Minibinder design against a heme-degrading domain-containing protein

The target, a heme-degrading domain-containing protein from Actinomycetota: MTTTGGYTSEGLRGESDSLVLSRFSLADALRLGRIATDLAIERGLPVLIEIRLGQRVAYRAALPGTTADNDEWLRRKFQVVSRFEQSTLAVRVEHEEKGRTFNDATGLPESEYAAHGGGWPLMVEGVGFVGMFGVSGLPQVADHQLIVESLGLYLAGQN

The starting binder, 63 residues long: MRIKFKDLDGKEVEIDMDYEELLAFIKAVRKSGDPAAAEIMKKVITAFFKAYLKLRKDDDDYH

Predicted complex (target, then binder):
Amino acid sequence: MTTTGGYTSEGLRGESDSLVLSRFSLADALRLGRIATDLAIERGLPVLIEIRLGQRVAYRAALPGTTADNDEWLRRKFQVVSRFEQSTLAVRVEHEEKGRTFNDATGLPESEYAAHGGGWPLMVEGVGFVGMFGVSGLPQVADHQLIVESLGLYLAGQN
Amino acid sequence: MRIKFKDLDGKEVEIDMDYEELLAFIKAVRKSGDPAAAEIMKKVITAFFKAYLKLRKDDDDYH
Repeated sequence: MTTTGGYTSEGLRGESDSLVLSRFSLADALRLGRIATDLAIERGLPVLIEIRLGQRVAYRAALPGTTADNDEWLRRKFQVVSRFEQSTLAVRVEHEEKGRTFNDATGLPESEYAAHGGGWPLMVEGVGFVGMFGVSGLPQVADHQLIVESLGLYLAGQN
Repeated sequence: MRIKFKDLDGKEVEIDMDYEELLAFIKAVRKSGDPAAAEIMKKVITAFFKAYLKLRKDDDDYH
């Protein structure tokens, strides 16, 4: 059985467990967003980056090379994150392991839900789901990996 | 996967690390609270994803 990027649900759960936050304020969102943006600029990546705290856009950077299509993709990735409180890649891989696509298995329309790497639930220890971090513009595994790399660097610099 | 980075003294270090090991390393460093380990963590993370992106050739989905 082949999954996107060769990921497994077990591996993606470990990923999520390793990147739970201790806190997440507007100041934290600014720091995380700037880390992701700096990486993207340094590497010449045409990505849209967005962080929400609750329902509120706390950080957004639309880098050169993106279009409104990226906004639409990110909206649909965020629909998955907010509904399932898992990374979009984890949701995708979970269904692939069962031999189905996310949309077929759930009945949710592709026009509103995109289970493609690049959406991430911001989880705070002792609180739970507090917001979302998304990237659109690269192949989906690369979108996901930019999120993970950014979170790792953010956590290394925290306090 | 083989990654290469400079330690705090500027000396080049080369190690083999897979994705599970990276995640375990992040978790361990976070629990330690050690600022020096955190600085090494930044270097390891950057080196890991640089090497990982170099190995990637193809992805069917583009978003």

The binder's first helix lies against target Glu15, Ser18 and Leu155, and its second follows the target helix from Gln145 to Ala156. Its tail runs past target Leu138 and Pro139 to Trp73 and His116. Nothing here has been assayed: structures and outcomes alike are model predictions. Each trial mutates the parent sequence, meaning the best binder so far.

1. We begin with p.Ile26Phe/p.Ile45Leu. Ile26, in the first helix, grazes target Ser18, while Ile45, in the second, rests on target Glu149, Gly152 and Leu153. The modelled interface deteriorates. Phe26 reaches target Leu19, Gly152, Leu155 and Ala156, but Leu45 loses Glu149 and binder Met41 loses Ala156. The ring may crowd its neighbours, or leucine may fit less well.

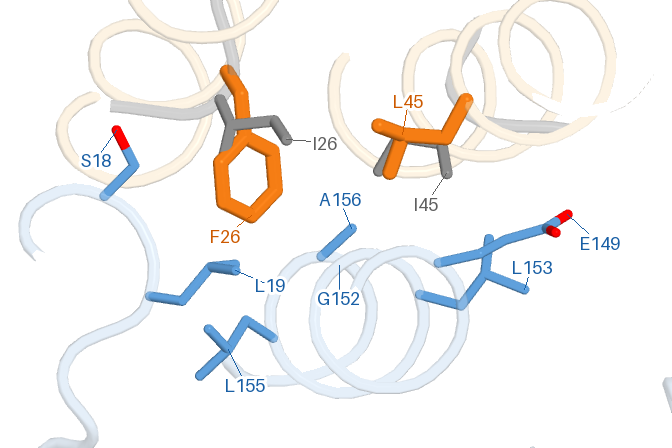
Binder p.Ile26Phe/p.Ile45Leu near target Leu19, Gly152 and Leu153, with old side chains gray, new ones orange and target residues blue. Dashes in these pictures mark polar contacts in a single prediction; the text goes by what most predictions agree on, which may be fewer bonds.

2. In the tail, p.Asp59Tyr replaces an aspartate that touches target Pro139 and hydrogen-bonds to the Val141 backbone. Predicted affinity is far lower. The model cannot place this variant reliably; perhaps the short carboxylate tethers the tail in a way that tyrosine cannot.

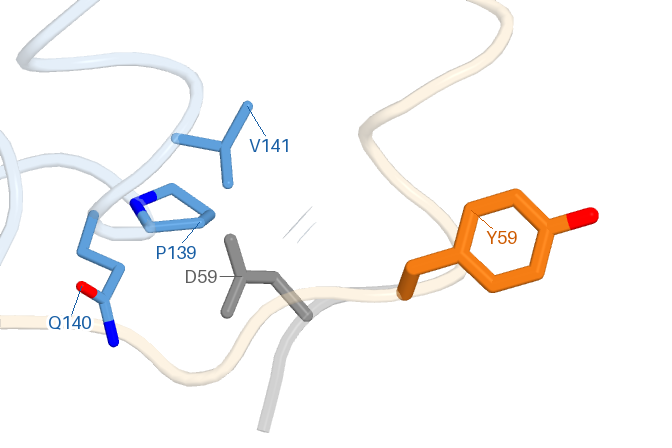
Binder p.Asp59Tyr beside target Pro139, Gln140 and Val141.

3. With p.Arg30His, we change a first-helix arginine that touches target Leu155 and hydrogen-bonds to the backbones of Ser18 and Val20. The modelled interface improves, and this becomes the parent sequence. His30 lies against Leu155 and bonds to its backbone. Binder Leu23 gains target Leu19, and binder Ile26 gains Gly152 and Leu155, though some contacts elsewhere lapse. The shorter side chain probably lets the helix settle onto this nonpolar patch.

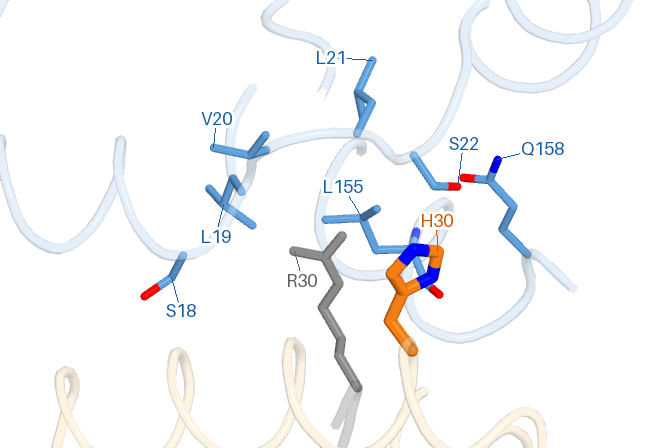
Binder p.Arg30His among target Ser18, Val20, Ser22 and Leu155.

4. Next comes p.Ile26Asn/p.Gly33Tyr/p.Ala38Thr. Ile26 sits on target Gly152 and Leu155; Gly33, between the helices, brushes target Asn159, and second-helix Ala38 brushes Ala156. By the model, this variant is far less likely to bind. No dependable pose emerges. A polar amide on a nonpolar patch is a plausible cause, but either added bulk could also contribute.

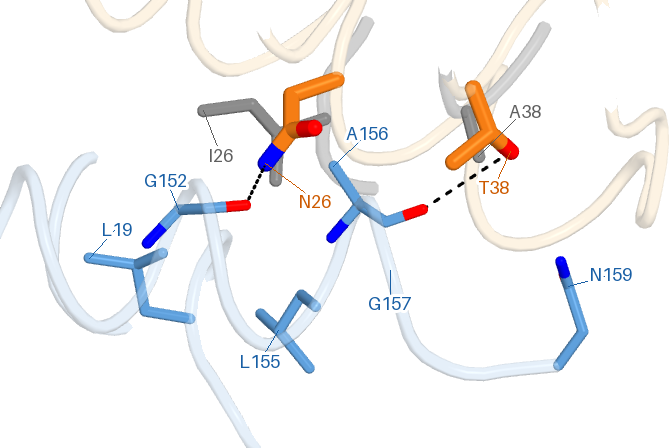
Binder p.Ile26Asn/p.Ala38Thr near target Gly152, Leu155 and Ala156.

5. The mutation p.Asp60Tyr alters a tail residue with no lasting target contact. The modelled interface deteriorates sharply. Tyr60 does meet target Pro139, so the contacts do not explain the loss. A bulky ring may disturb the tail's path.

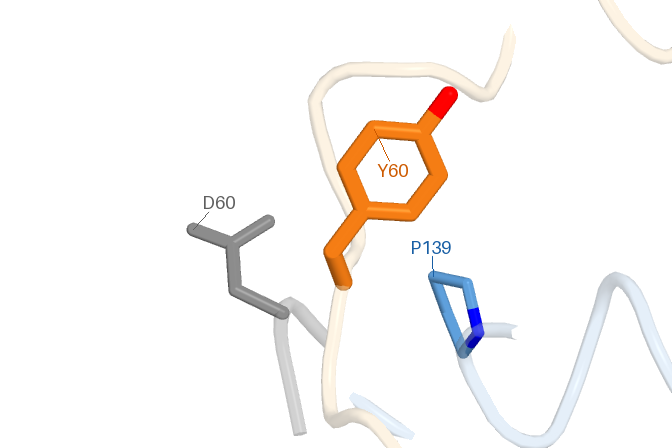
Binder p.Asp60Tyr beside target Pro139.

6. Consider p.Lys42Arg/p.Ile45Met/p.Arg56Gln. On the second helix, Lys42 touches target Leu153, and Ile45 covers Gly152 and Leu153. In the tail, Arg56 meets target Tyr7 and bonds to the Gly5 and Gly6 backbones. Predicted affinity is much lower, and the binder's placement becomes uncertain. Flexible methionine may be a poor substitute for branched isoleucine, although no mutation is tested alone.

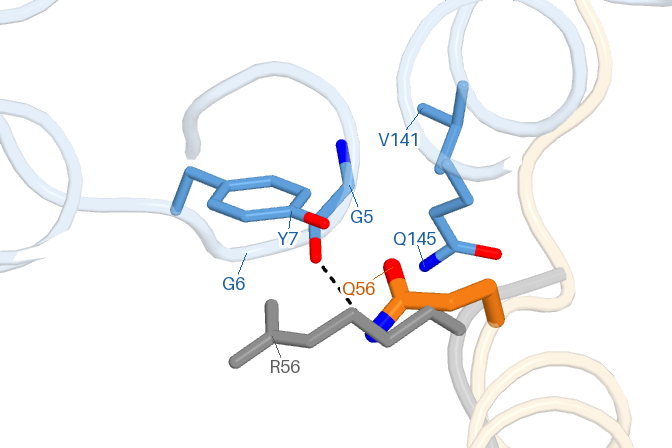
Binder p.Arg56Gln near target Gly5, Gly6 and Tyr7.

7. In p.Phe25Gln/p.Leu53Arg/p.Arg56Asn, that same Arg56 changes along with first-helix Phe25, which has no steady target partner, and second-helix Leu53, which lies on target Ala142 and Gln145. Predicted affinity is higher, and all three mutations carry forward. Arg53 forms a salt bridge with target Glu149, despite the nearby positive charge of target Arg43. Gln25 stays off the interface, Asn56 only skims target Gly5 and Gln145, and binder His30 gains a hydrogen bond to target Ser22. The salt bridge is a likely contributor, though its share is unknown.

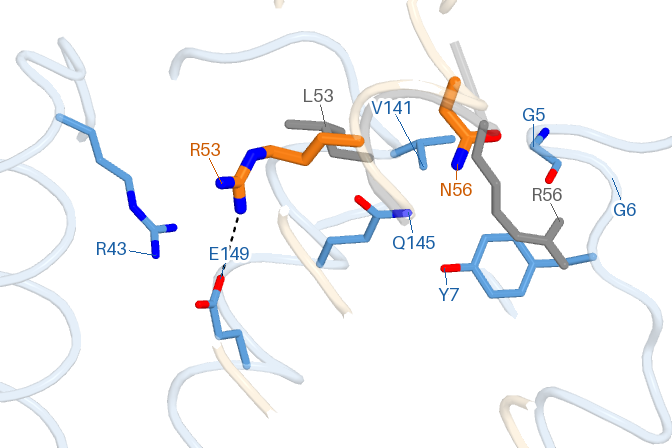
Binder p.Leu53Arg/p.Arg56Asn with target Gly5, Arg43, Gln145 and Glu149.

8. Now take p.Ala38Gly/p.Tyr62Phe. Ala38 lightly touches target Ala156 and Gly157, and Tyr62, in the tail, rests on target Leu138 and Pro139. The model finds this design more likely to bind, so both mutations join the parent sequence. Phe62 keeps the same partners, and Gly38 still grazes Ala156. Binder Ile26 gains target Leu19, binder Lys42 regains Ala156, and binder Lys27 bonds to the target Asp17 backbone, while His30 loses its bond to the target Gln158 backbone. Trimming a methyl, a hydroxyl or both may allow closer seating.

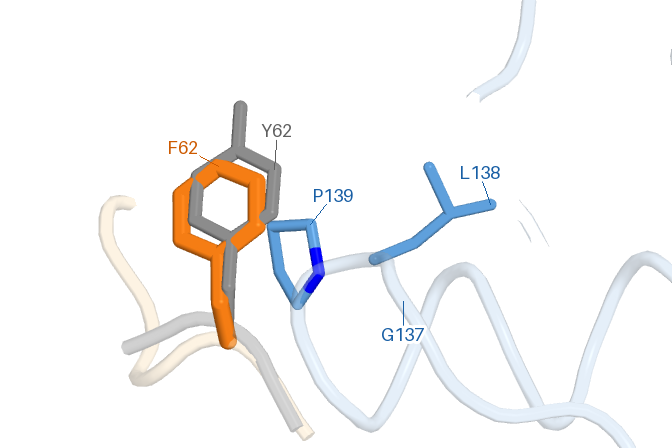
Binder p.Tyr62Phe against target Gly137, Leu138 and Pro139.

9. The single mutation p.Ile45Ser replaces the side chain covering target Gly152 and Leu153. Predicted affinity falls steeply, and the model settles on no convincing pose. Glycine leaves an opening on a helix surface that a large nonpolar partner can fill; serine is probably too small and polar to do so.

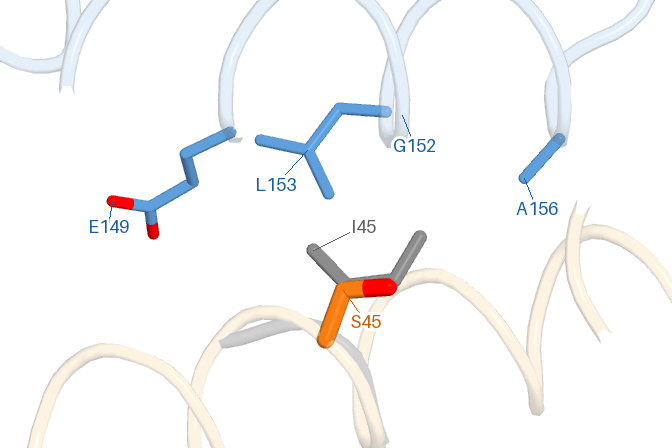
Binder p.Ile45Ser, laid onto the parent's pose, near target Gly152 and Leu153.

10. Both helices change in p.Leu23Ile/p.Met41Ile/p.Arg53Gln. Leu23 contacts target Glu15, Ser18 and Leu19, Met41 contacts target Ala156, and Arg53 pairs with target Glu149. The modelled interface deteriorates. Ile23 loses Ser18, Ile41 keeps Ala156, and Gln53 merely brushes target Gln145. Losing the salt bridge may matter, as may putting two β-branched residues into helices.

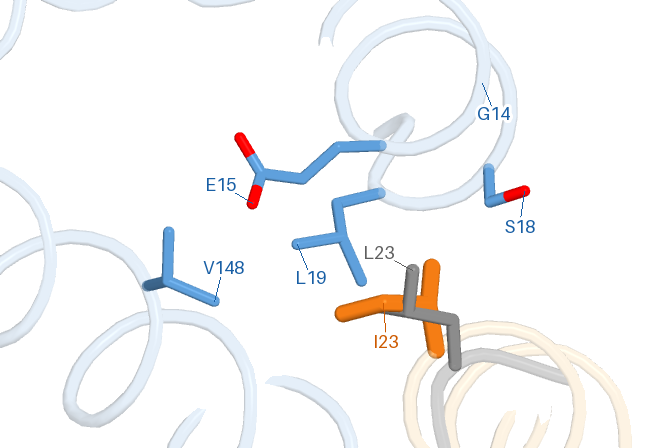
Binder p.Leu23Ile beside target Glu15, Ser18 and Leu19.

11. We turn to p.Ile26Gln/p.Asp60Asn. Ile26 now spans target Leu19, Gly152 and Leu155, while Asp60 skims target Thr4, Pro139 and Gln140. This variant is less likely to bind, by the model. Gln26 retains only Leu155, Asn60 makes no steady contact, and binder Leu23, Lys27 and His30 lose interactions. That pattern suggests a first helix loosened by polarity at position 26.

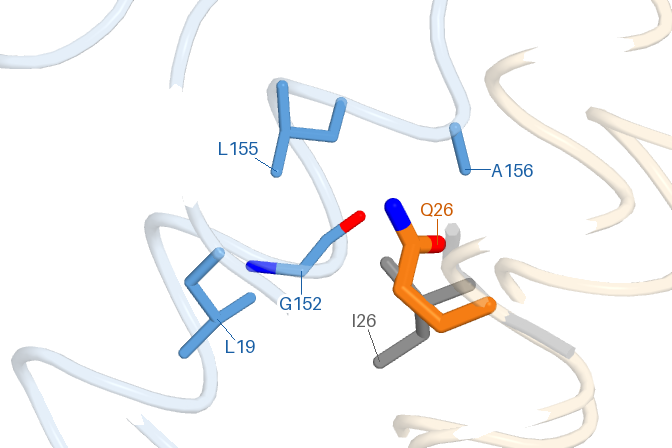
Binder p.Ile26Gln among target Leu19, Gly152 and Leu155.

12. On its own, p.Asp60Gln changes the aspartate lying loosely by target Thr4, Pro139 and Gln140. Predicted affinity is about the same, and the parent sequence stays. Gln60 finds no stable partner, and binder His63 loses its hydrogen bond to target His116. The charge seems dispensable, which points toward position 26 in the previous trial.

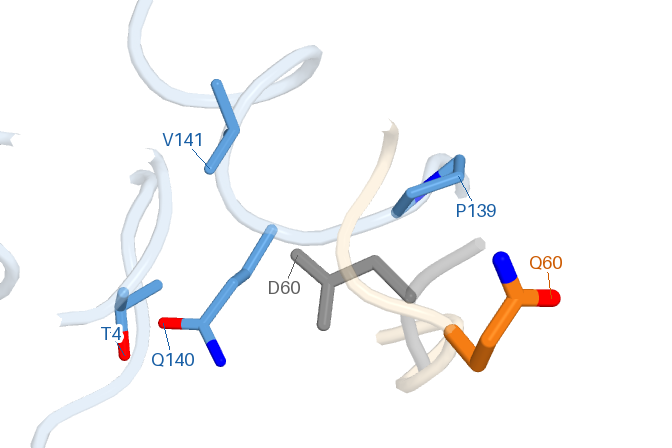
Binder p.Asp60Gln near target Thr4, Pro139 and Gln140.

13. Next is p.Tyr19Arg/p.Gly33Ile/p.Asp34Glu. First-helix Tyr19 lies against target Glu15 and hydrogen-bonds to it; the two loop residues graze target Gln158. The modelled interface deteriorates greatly. Arg19 makes a salt bridge with Glu15 and touches target Tyr7, while the new loop residues contribute little contact. However, binder Ile26 loses target Leu19, and binder His30 loses Ser22. Replacing a flexible loop glycine may shift the helices, or the tyrosine ring may be missed.

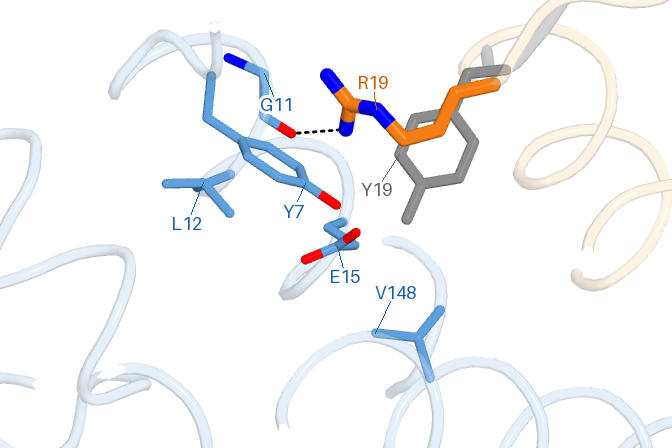
Binder p.Tyr19Arg beside target Tyr7 and Glu15.

14. In p.Lys31Asn/p.Gly38Ile/p.Phe62Trp, first-helix Lys31 has no regular target contact, Gly38 just reaches target Ala156, and Phe62 covers target Leu138 and Pro139. By the model, binding is much less likely. Asn31 remains unengaged, Ile38 presses on Ala156, and Trp62 only skims its site. Binder Ile26, Lys27 and His30 all lose contacts. Bulk at position 38 may prop the helices away, though tryptophan could also fit badly.

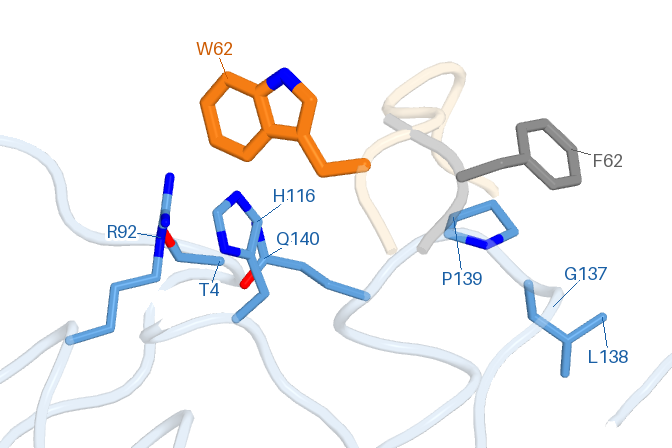
Binder p.Phe62Trp near target Leu138, Pro139 and Gln140.

15. Three tail neighbours change in p.Asp60Glu/p.Asp61Gly/p.Phe62Lys. Asp60 touches the target only lightly, Asp61 bonds backbone to backbone with target Gln140, and Phe62 lies on target Leu138 and Pro139. Predicted affinity is essentially unchanged, so the parent sequence is retained. Glu60 remains peripheral, Gly61 loses the bond, and Lys62 makes only glancing contacts. These tail interactions appear negotiable, unless the mutations offset one another.

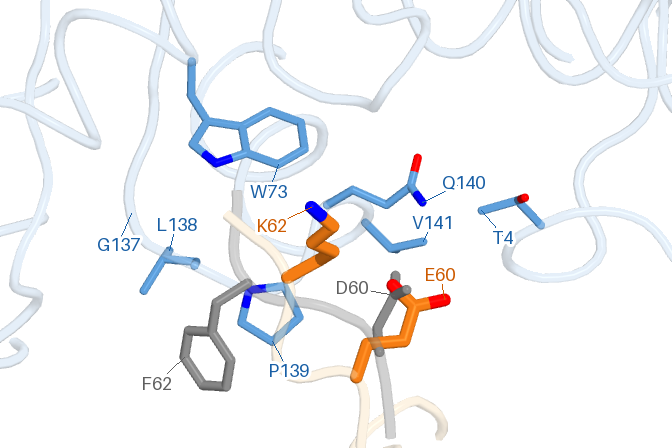
Binder p.Asp60Glu/p.Phe62Lys near target Trp73, Leu138, Pro139 and Gln140.

16. With p.Phe62Leu/p.His63Asn, the ring on target Leu138 and Pro139 changes along with the terminal histidine. His63 touches target Trp73, His116 and Gln140, hydrogen-bonds to His116, and bonds through its backbone to target Lys77, Ser136 and Leu138. The model finds binding about equally likely, and the parent sequence stands. Leu62 keeps its predecessor's partners, while Asn63 keeps Trp73, His116 and the backbone bonds. The terminus probably relies more on its backbone than on histidine itself.

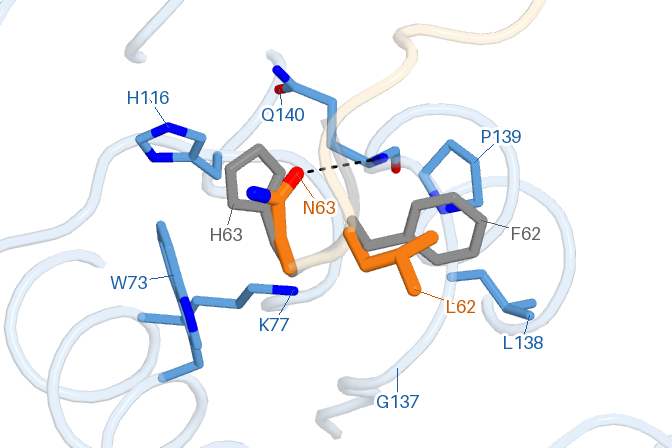
Binder p.Phe62Leu/p.His63Asn among target Trp73, Lys77, His116 and Leu138.

The best design comes from trial 8 and carries p.Phe25Gln/p.Arg30His/p.Ala38Gly/p.Leu53Arg/p.Arg56Asn/p.Tyr62Phe. Its predicted affinity is far higher than the starting binder's, and its interface is modelled with confidence.

Its sequence: MRIKFKDLDGKEVEIDMDYEELLAQIKAVHKSGDPAAGEIMKKVITAFFKAYRKLNKDDDDFH

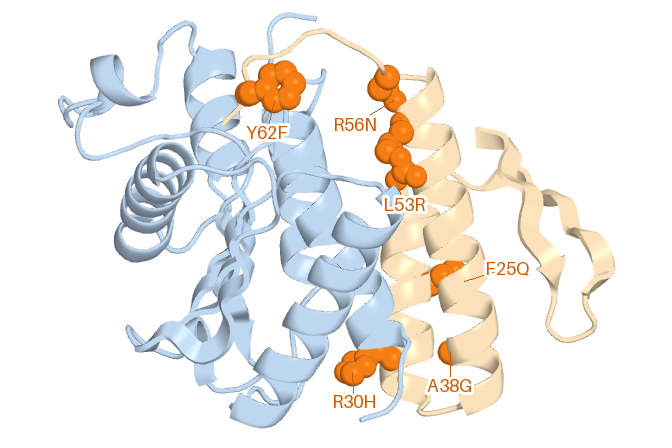
The whole final complex, with the target pale blue, the binder pale orange and side chains that differ from the start as orange spheres.

So what does this target want? The predictions favor nonpolar helical faces over target Leu19 and the stretch from Val148 to Ala156, supplied by binder Leu23, Ile26, Met41, Ile45 and the unvaried Phe49. The clearest evidence supports isoleucine at 45 and histidine at 30, which bonds to the target backbone beside this patch. Combined mutations also suggest keeping binder Tyr19 against target Glu15, a positive residue at 53 opposite target Glu149, and glycines at 33 and 38.

In the binder's tail, the predictions favor retaining Asp59 and the backbone bonds of residue 63, while tolerating several side chains at 60 through 63. They argue against tyrosine at 59 or 60 and a small polar residue at 45. More tentatively, they disfavor polar or aromatic residues at 26, added bulk at 33 or 38, and tryptophan at 62.